The nanobody in these designs covered a patch of YtrA, an HTH-type transcriptional repressor from Bacteroidales, formed by one face of a helix, the end of another and the neighbouring loops. Every structure and outcome here was computed, and none was confirmed by experiment.

Target sequence: MNFKDGLPIYIQIAERLSDEILAGHYVADMRVPGIREYAALLEVNVNTAVKAFDQLASCGILYNKRGLGYFVANEAKTLILETRRKNFFENDVPEFFKQIRLLAITPEELEKIFDQYLP

Starting nanobody: QVQLQESGGGLVQPGGSLRLSCAASGSVSDIRVMGWYRQTPGNQRELVATISYSGITDYADSLKGRFTISRENAENTVYLQMNSLKPEDTAIYYCKYPIRQRNGRIEGYWGQGTQVTVSS

The two are predicted to dock like this:
């Protein structure tokens, strides 16, 4: 797995597993790969994978069954999408428009971008 | 300290409709995802639908198209519109707000439930 600079590895692992849930690879109440198995798959330290799973459990995306591992919560997809939407509007949008102003990008240029990417 | 109150259940004939309401009160500003579940005797509660504050929805596959979840954020109320009701829809319907427990498990803060009975 290729990791981005400036973002903790365990967050990127959590985001990857969340993407797999959104894509339907793991559905509600399905068991996800074990921590050691997932760490080996991604070629990361087991402790980093533990931290990623703890993050997903603390957010309500996964739940633990003693002796059986981690499972996808019923609310997982809705939580993942709501959290990502909130982060987009609170952080990504303001930064986007900060760059628009700094780069003196015109409304006409923005319209062309929307036409290109949003049918 | 969220308090949930379900209403709108009752007796209805097959093919009929009901609209359930779940009003949330207390510290509701941080409620992001609410859901409807149902339970028949001797069975586990099953997911019916979830909705986020921004309106993102998810439905149990078997109920898609007959049931619609919606929310009114100004009143902190979530609705479940149930159409084309069948006898197998007979259950206690619960509103749930997911809360992370100290032990890391996600358990719901549940309402008391509202009975829906579909029979001739």
């Amino acid at each position: 797995m290729n990791f981005k600079d400036g973002l903790p590895i365990y967050i990127q692992i959590a985001e990857r597993l969340s993407d797999e849930i959104l894509a339907g690879h793991y559905v509600a109440d399905m068991r996800v790969p074990g921590i050691r198995e997932y760490a080996a798959l991604l070629e990361v330290n087991v402790n980093t994978a533990v931290k990623a799973f703890d993050q997903l459990a603390s957010c309500g995306i996964l739940y633990n069954k003693r002796g059986l591992g981690y499972f996808v919560a019923n609310e997982a997809k809705t939580l993942i999408l709501e959290t990502r939407r909130k982060n987009f509007f609170e952080n990504d949008v303001p930064e986007f428009f900060k760059q628009i102003r700094l780069l003196a990008i015109t409304p006409e240029e923005l319209e062309k971008i929307f036409d290109q990417y949003l049918p | 300290q969220v308090q949930l109150q379900e209403s709108g259940g009752g007796l209805v004939q097959p093919g009929g409709s009901l609209r359930l309401s779940c009003a949330a009160s207390g510290s509701v500003s941080d409620i992001r995802v609410m859901g409807w579940y149902r339970q028949t005797p001797g069975n586990q509660r099953e997911l019916v639908a979830t909705i986020s504050y921004s309106g993102i929805t998810d439905y149990a596959d078997s109920l898609k198209g007959r049931f619609t979840i919606s929310r009114e954020n100004a009143e902190n109320t979530v609705y479940l519109q149930m159409n084309s009701l069948k006898p197998e829809d007979t259950a206690i319907y619960y509103c749930k707000y997911p809360i992370r427990q100290r032990n890391g498990r996600i358990e719901g803060y549940w309402g008391q439930g509202t009975q829906v009975t579909v029979s001739s």

Numbering runs sequentially along each chain rather than by an antibody scheme. Mutations were always in the nanobody, and each design was built on and compared with the incumbent, the best design so far.

## Design 1: Ile51Thr and Arg102Lys

Ile51 in CDR2 only grazed target Thr78, and Arg102 in CDR3 had no stable partner. Predicted binding was improved, and both mutations were carried forward. Neither position gained a contact, but binder Ile56 now packed against Thr78, so the benefit may have been indirect.

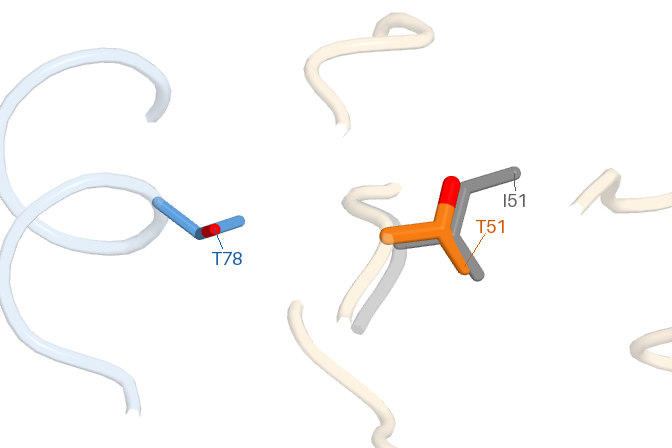
Ile51Thr near Thr78, with the old side chain gray, the new one orange and target residues blue. These views use one predicted model apiece and draw its polar contacts as dashes; the text goes by what most predictions agree on, which may be fewer bonds.

## Design 2: Ser54Ala and Asp58Leu

In CDR2, Ser54 hydrogen-bonded to target Glu82 and Arg85, while Asp58 brushed target Lys77 and Thr78. The pair was expected to reduce affinity sharply, and the complex could not be modelled with confidence. Alanine lacks serine's hydrogen-bonding hydroxyl, but either mutation could have been responsible.

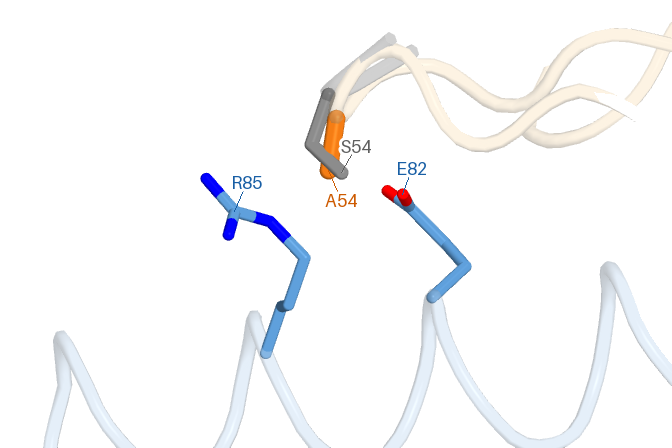
Ser54Ala laid onto the incumbent's pose, with target Glu82 and Arg85.

## Design 3: Asp58Asn

Asp58, in slight contact with target Lys77 and Thr78, was now changed alone. The design was predicted to bind far more weakly and had no reliable pose. Such light contacts hardly explain this, although both asparagine and the earlier leucine removed a negative charge that may have complemented Lys77.

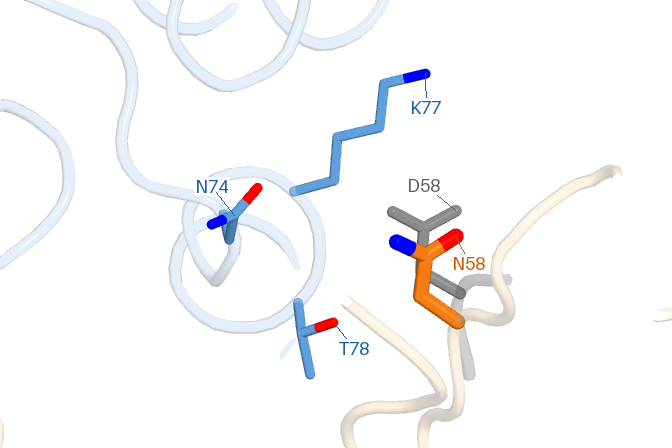
Asp58Asn with target Asn74, Lys77 and Thr78.

## Design 4: Val33Ser and Lys96Arg

Val33 in CDR1 packed against target Glu75, Thr78 and Leu79, and Lys96 in CDR3 formed a salt bridge with Glu75. Predicted binding was greatly reduced, with no trustworthy pose. Serine offers less nonpolar surface, and arginine keeps the charge but changes its geometry; either might have disturbed the contacts around Glu75.

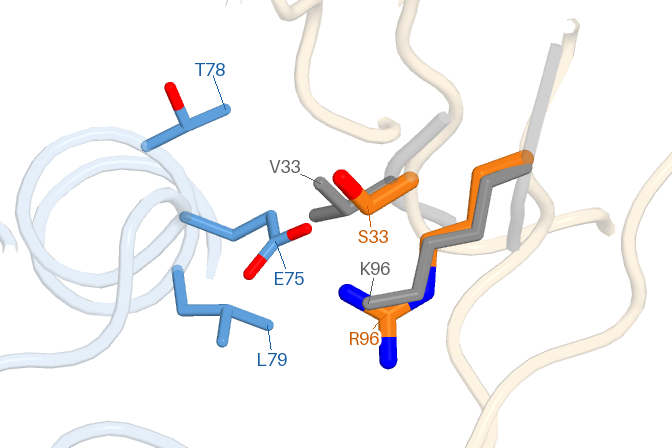
Val33Ser and Lys96Arg laid onto the incumbent's pose, with target Glu75, Thr78 and Leu79.

## Design 5: Tyr53Arg and Arg100Gln

Tyr53 in CDR2 lightly touched target Glu82, as Arg100 in CDR3 did target Ser58. Together the mutations were predicted to impair binding. Arg53 formed no salt bridge, merely grazing Glu82, and Gln100 had no lasting contact. These small differences left the cause unclear.

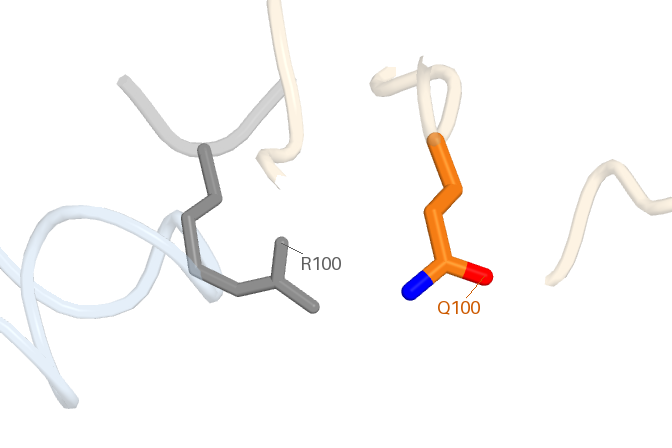
Arg100Gln, with the old binder laid onto the new pose and no target residue close enough to draw.

## Design 6: Ser54Tyr and Arg100Glu

Ser54 hydrogen-bonded to target Glu82 and Arg85, and Arg100 skimmed target Ser58. A large loss of affinity was expected, and no dependable pose emerged. Tyrosine was probably too bulky to make serine's close hydrogen bonds, though the charge reversal may also have contributed.

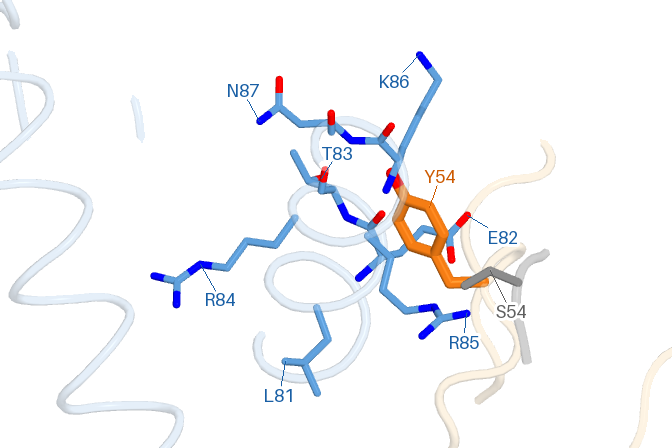
Ser54Tyr laid onto the incumbent's pose, with target residues Leu81 through Asn87.

## Design 7: Val33Ile and Tyr53Trp

Val33 rested on target Glu75, Thr78 and Leu79, while Tyr53 made glancing contact with target Glu82. Much weaker binding was predicted, without a confident placement of the nanobody. Both side chains grew, so crowding was plausible at either position.

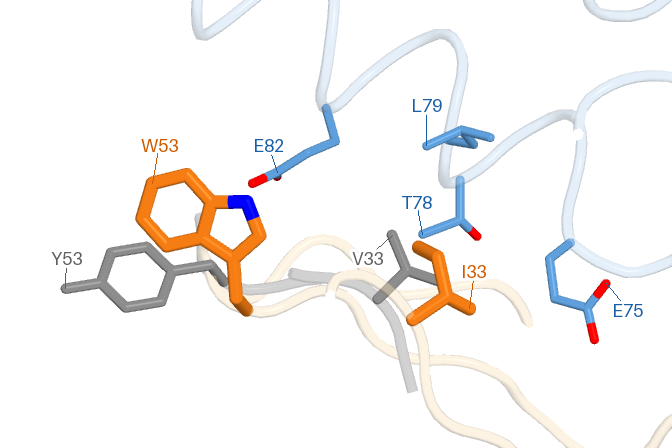
Val33Ile and Tyr53Trp with target Glu75, Thr78, Leu79 and Glu82.

## Design 8: Thr57Ala

Thr57 in CDR2 lay at the fringe of the interface, just reaching target Thr78. Predicted binding was reduced, and the pose became uncertain. The contacts did not account for this; the β-branched threonine may have supported the local strand.

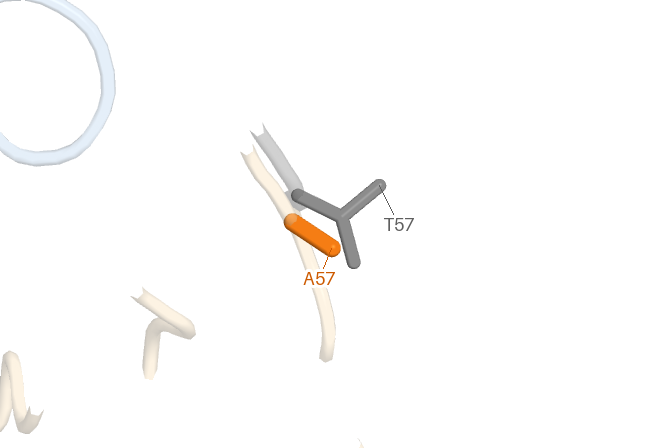
Thr57Ala, with no target residue close enough to draw.

## Design 9: Val33Tyr and Thr50Val

Val33 packed on target Glu75, Thr78 and Leu79. Thr50 in CDR2 also packed on the first two and hydrogen-bonded to Thr78. The mutations were predicted to impair binding severely, leaving no reliable pose. Valine mimics threonine's shape without its hydroxyl, and tyrosine needs far more room than valine, so either could have spoiled the fit.

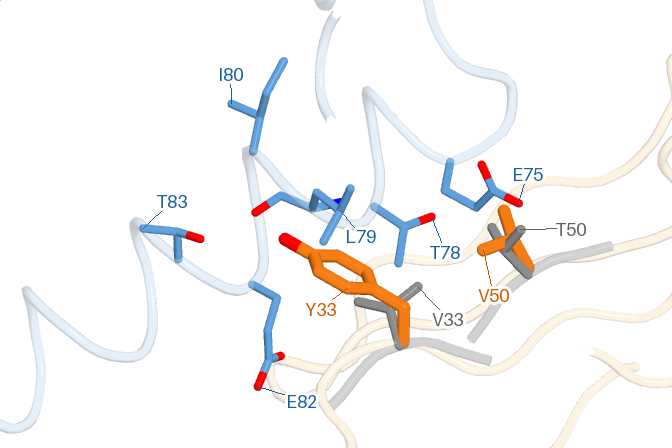
Val33Tyr and Thr50Val laid onto the incumbent's pose, with target residues including Glu75, Thr78 and Leu79.

## Design 10: Arg32Tyr and Ser52Thr

Arg32 in CDR1 lay against target Glu82 and Lys86, forming a salt bridge with the glutamate. Ser52 in CDR2 packed against and hydrogen-bonded to that same Glu82. Affinity was expected to fall steeply, and the binding mode was unresolved. Tyrosine could not keep the salt bridge, and threonine's extra methyl may have crowded the hydrogen bond.

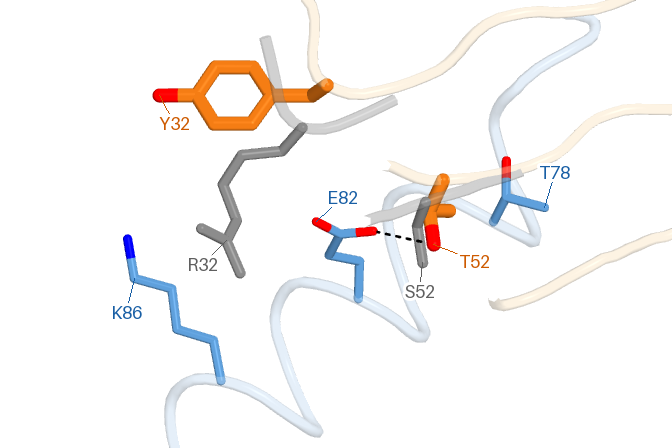
Arg32Tyr and Ser52Thr with target Thr78, Glu82 and Lys86.

## Design 11: Ser52His

Ser52, hydrogen-bonded and packed against target Glu82, was this time the only residue changed. Predicted binding was strongly reduced, with no convincing pose. Histidine can also donate a hydrogen bond, so the position probably required serine's small size as well as its polarity.

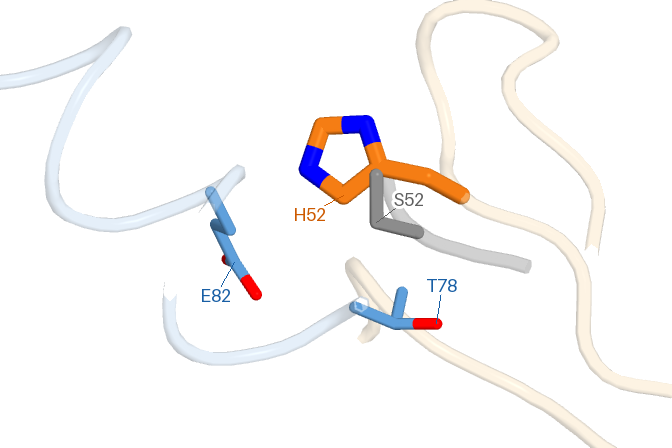
Ser52His with target Thr78 and Glu82.

## Design 12: Pro98Leu

Pro98 in CDR3 made no persistent contact with the target. The mutant was predicted to bind more tightly and became the incumbent. Leu98 packed against target Glu75 and Leu79, probably extending the nonpolar contact made by binder Val33. The gain came even though binder Ile56 left target Thr78 and binder Arg32 now sat near the like charge of target Lys86.

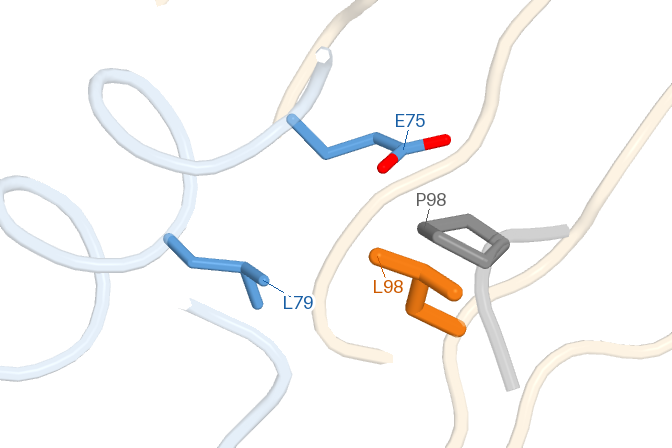
Pro98Leu with target Glu75 and Leu79.

## Design 13: Ile56Leu and Arg105Lys

Ile56 in CDR2 packed on target Leu81 and Arg85, and Arg105 in CDR3 grazed target Ser58. Predicted binding was essentially unchanged, so the incumbent stayed. Leu56 kept both partners and Lys105 packed against Ser58, suggesting that these positions tolerated conservative exchanges.

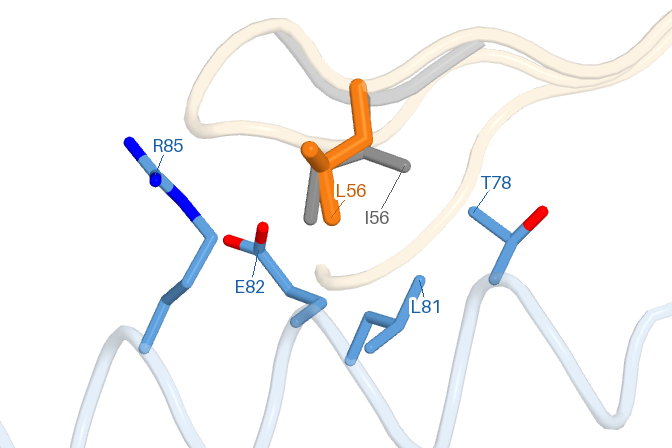
Ile56Leu with target Thr78, Leu81, Glu82 and Arg85.

## Design 14: Ser54Asp and Ile106Tyr

Ser54 hydrogen-bonded to target Glu82 and Arg85. Ile106 in CDR3 packed on target Cys59 and Leu79 and shared a backbone hydrogen bond with target Ser58. The pair was expected to reduce affinity. Tyr106 preserved those contacts, while Asp54 kept a backbone bond to Glu82 but lost the other hydrogen bonds and brought two negative charges together. That repulsion was the likelier cause, though it was not tested alone.

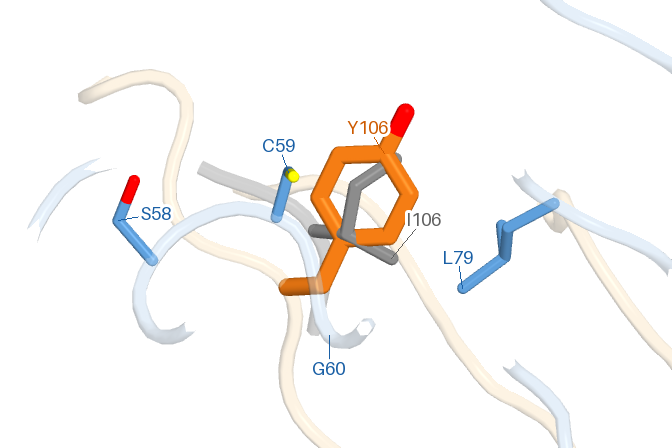
Ile106Tyr with target Ser58, Cys59, Gly60 and Leu79.

## Design 15: Ser52Asp and Ser54Ala

Both serines hydrogen-bonded to target Glu82, and Ser54 also reached target Arg85. The design was predicted to bind more weakly. It adopted a different pose, in which Asp52 formed a salt bridge with target Arg31 and Ala54 brushed that residue. Losing both hydroxyls and facing Glu82 with an acid probably disfavored the original site.

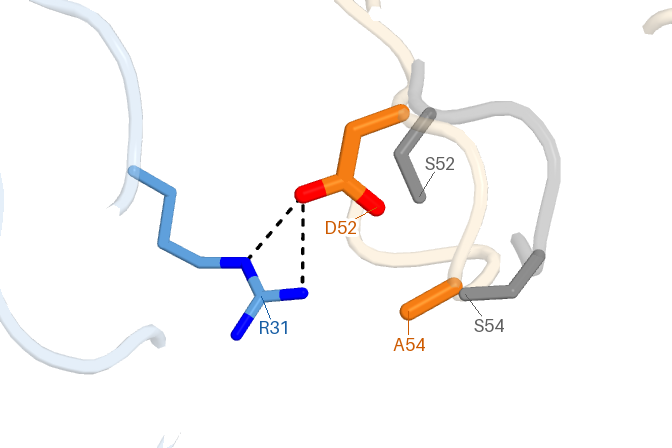
Ser52Asp and Ser54Ala near target Arg31, with the old binder laid onto the new pose.

## Design 16: Ser52Lys and Ile56Gln

Ser52 hydrogen-bonded to target Glu82, and Ile56 packed on target Leu81 and Arg85. Predicted binding dropped greatly, and no pose was well supported. Lysine complements glutamate in charge but, like histidine earlier, was probably too large here. Glutamine may also have weakened the nonpolar packing on Leu81.

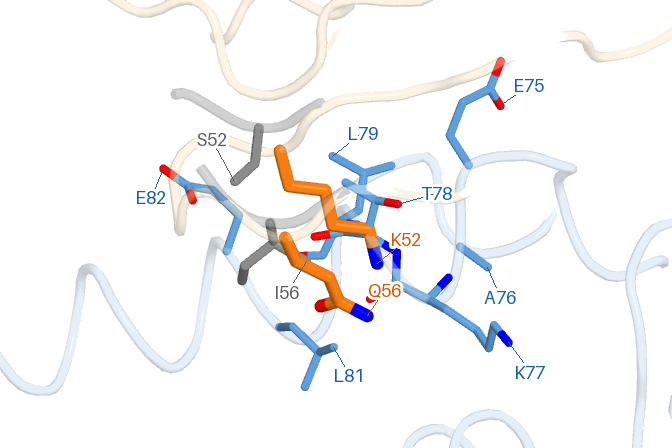
Ser52Lys and Ile56Gln laid onto the incumbent's pose, with target residues including Thr78, Leu81 and Glu82.

## Design 17: Arg32Val and Ile106Val

Arg32 pressed against the similarly charged target Lys86. Ile106 packed on target Cys59 and Leu79, its backbone bonded to target Ser58. The pair was expected to enhance affinity, and both mutations were kept. Val32 packed on target Leu79 and Glu82, while Val106 retained Ser58 and Cys59 but released Leu79. Framework Tyr37 gained contact with target Asn74. Trading repulsion for packing at position 32 may have helped, although binder Arg100 now lay near Lys86 and neither mutation was isolated.

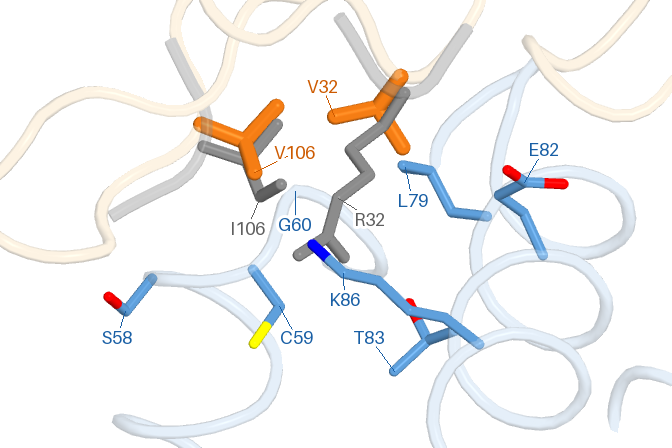
Arg32Val and Ile106Val with target residues including Ser58, Cys59, Leu79, Glu82 and Lys86.

## What the target wanted

Design 17 was the best overall, carrying Arg32Val, Ile51Thr, Pro98Leu, Arg102Lys and Ile106Val. It was predicted to bind far more tightly than the starting nanobody, with a moderately confident interface.

Final nanobody: QVQLQESGGGLVQPGGSLRLSCAASGSVSDIVVMGWYRQTPGNQRELVATTSYSGITDYADSLKGRFTISRENAENTVYLQMNSLKPEDTAIYYCKYLIRQKNGRVEGYWGQGTQVTVSS

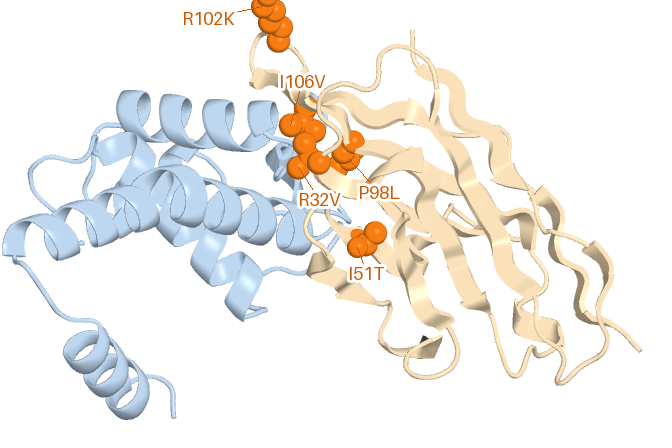
The final complex, with the target pale blue, the binder pale orange and side chains differing from the start as orange spheres.

The predictions favored small hydroxyl side chains against the target helix: binder Ser52 and Ser54 at Glu82, and Thr50 at Thr78. Target Glu75 was met by a salt bridge from Lys96 and a hydrogen bond from Tyr37. Aliphatic side chains supplied the packing, with Val32, Val33 and Leu98 around target Leu79, and isoleucine or leucine at position 56 on target Leu81. Binder position 106 kept its backbone bond to target Ser58 with all three side chains seen there.

The predictions argued against bulk at binder positions 52 and 54, acids facing target Glu82 and, more tentatively, positive charge at position 32 beside target Lys86. Every design that replaced Val33 was predicted to bind much more weakly, though always alongside another mutation. The predictions also favored keeping binder Thr57 and Asp58, despite their slight contact with the target.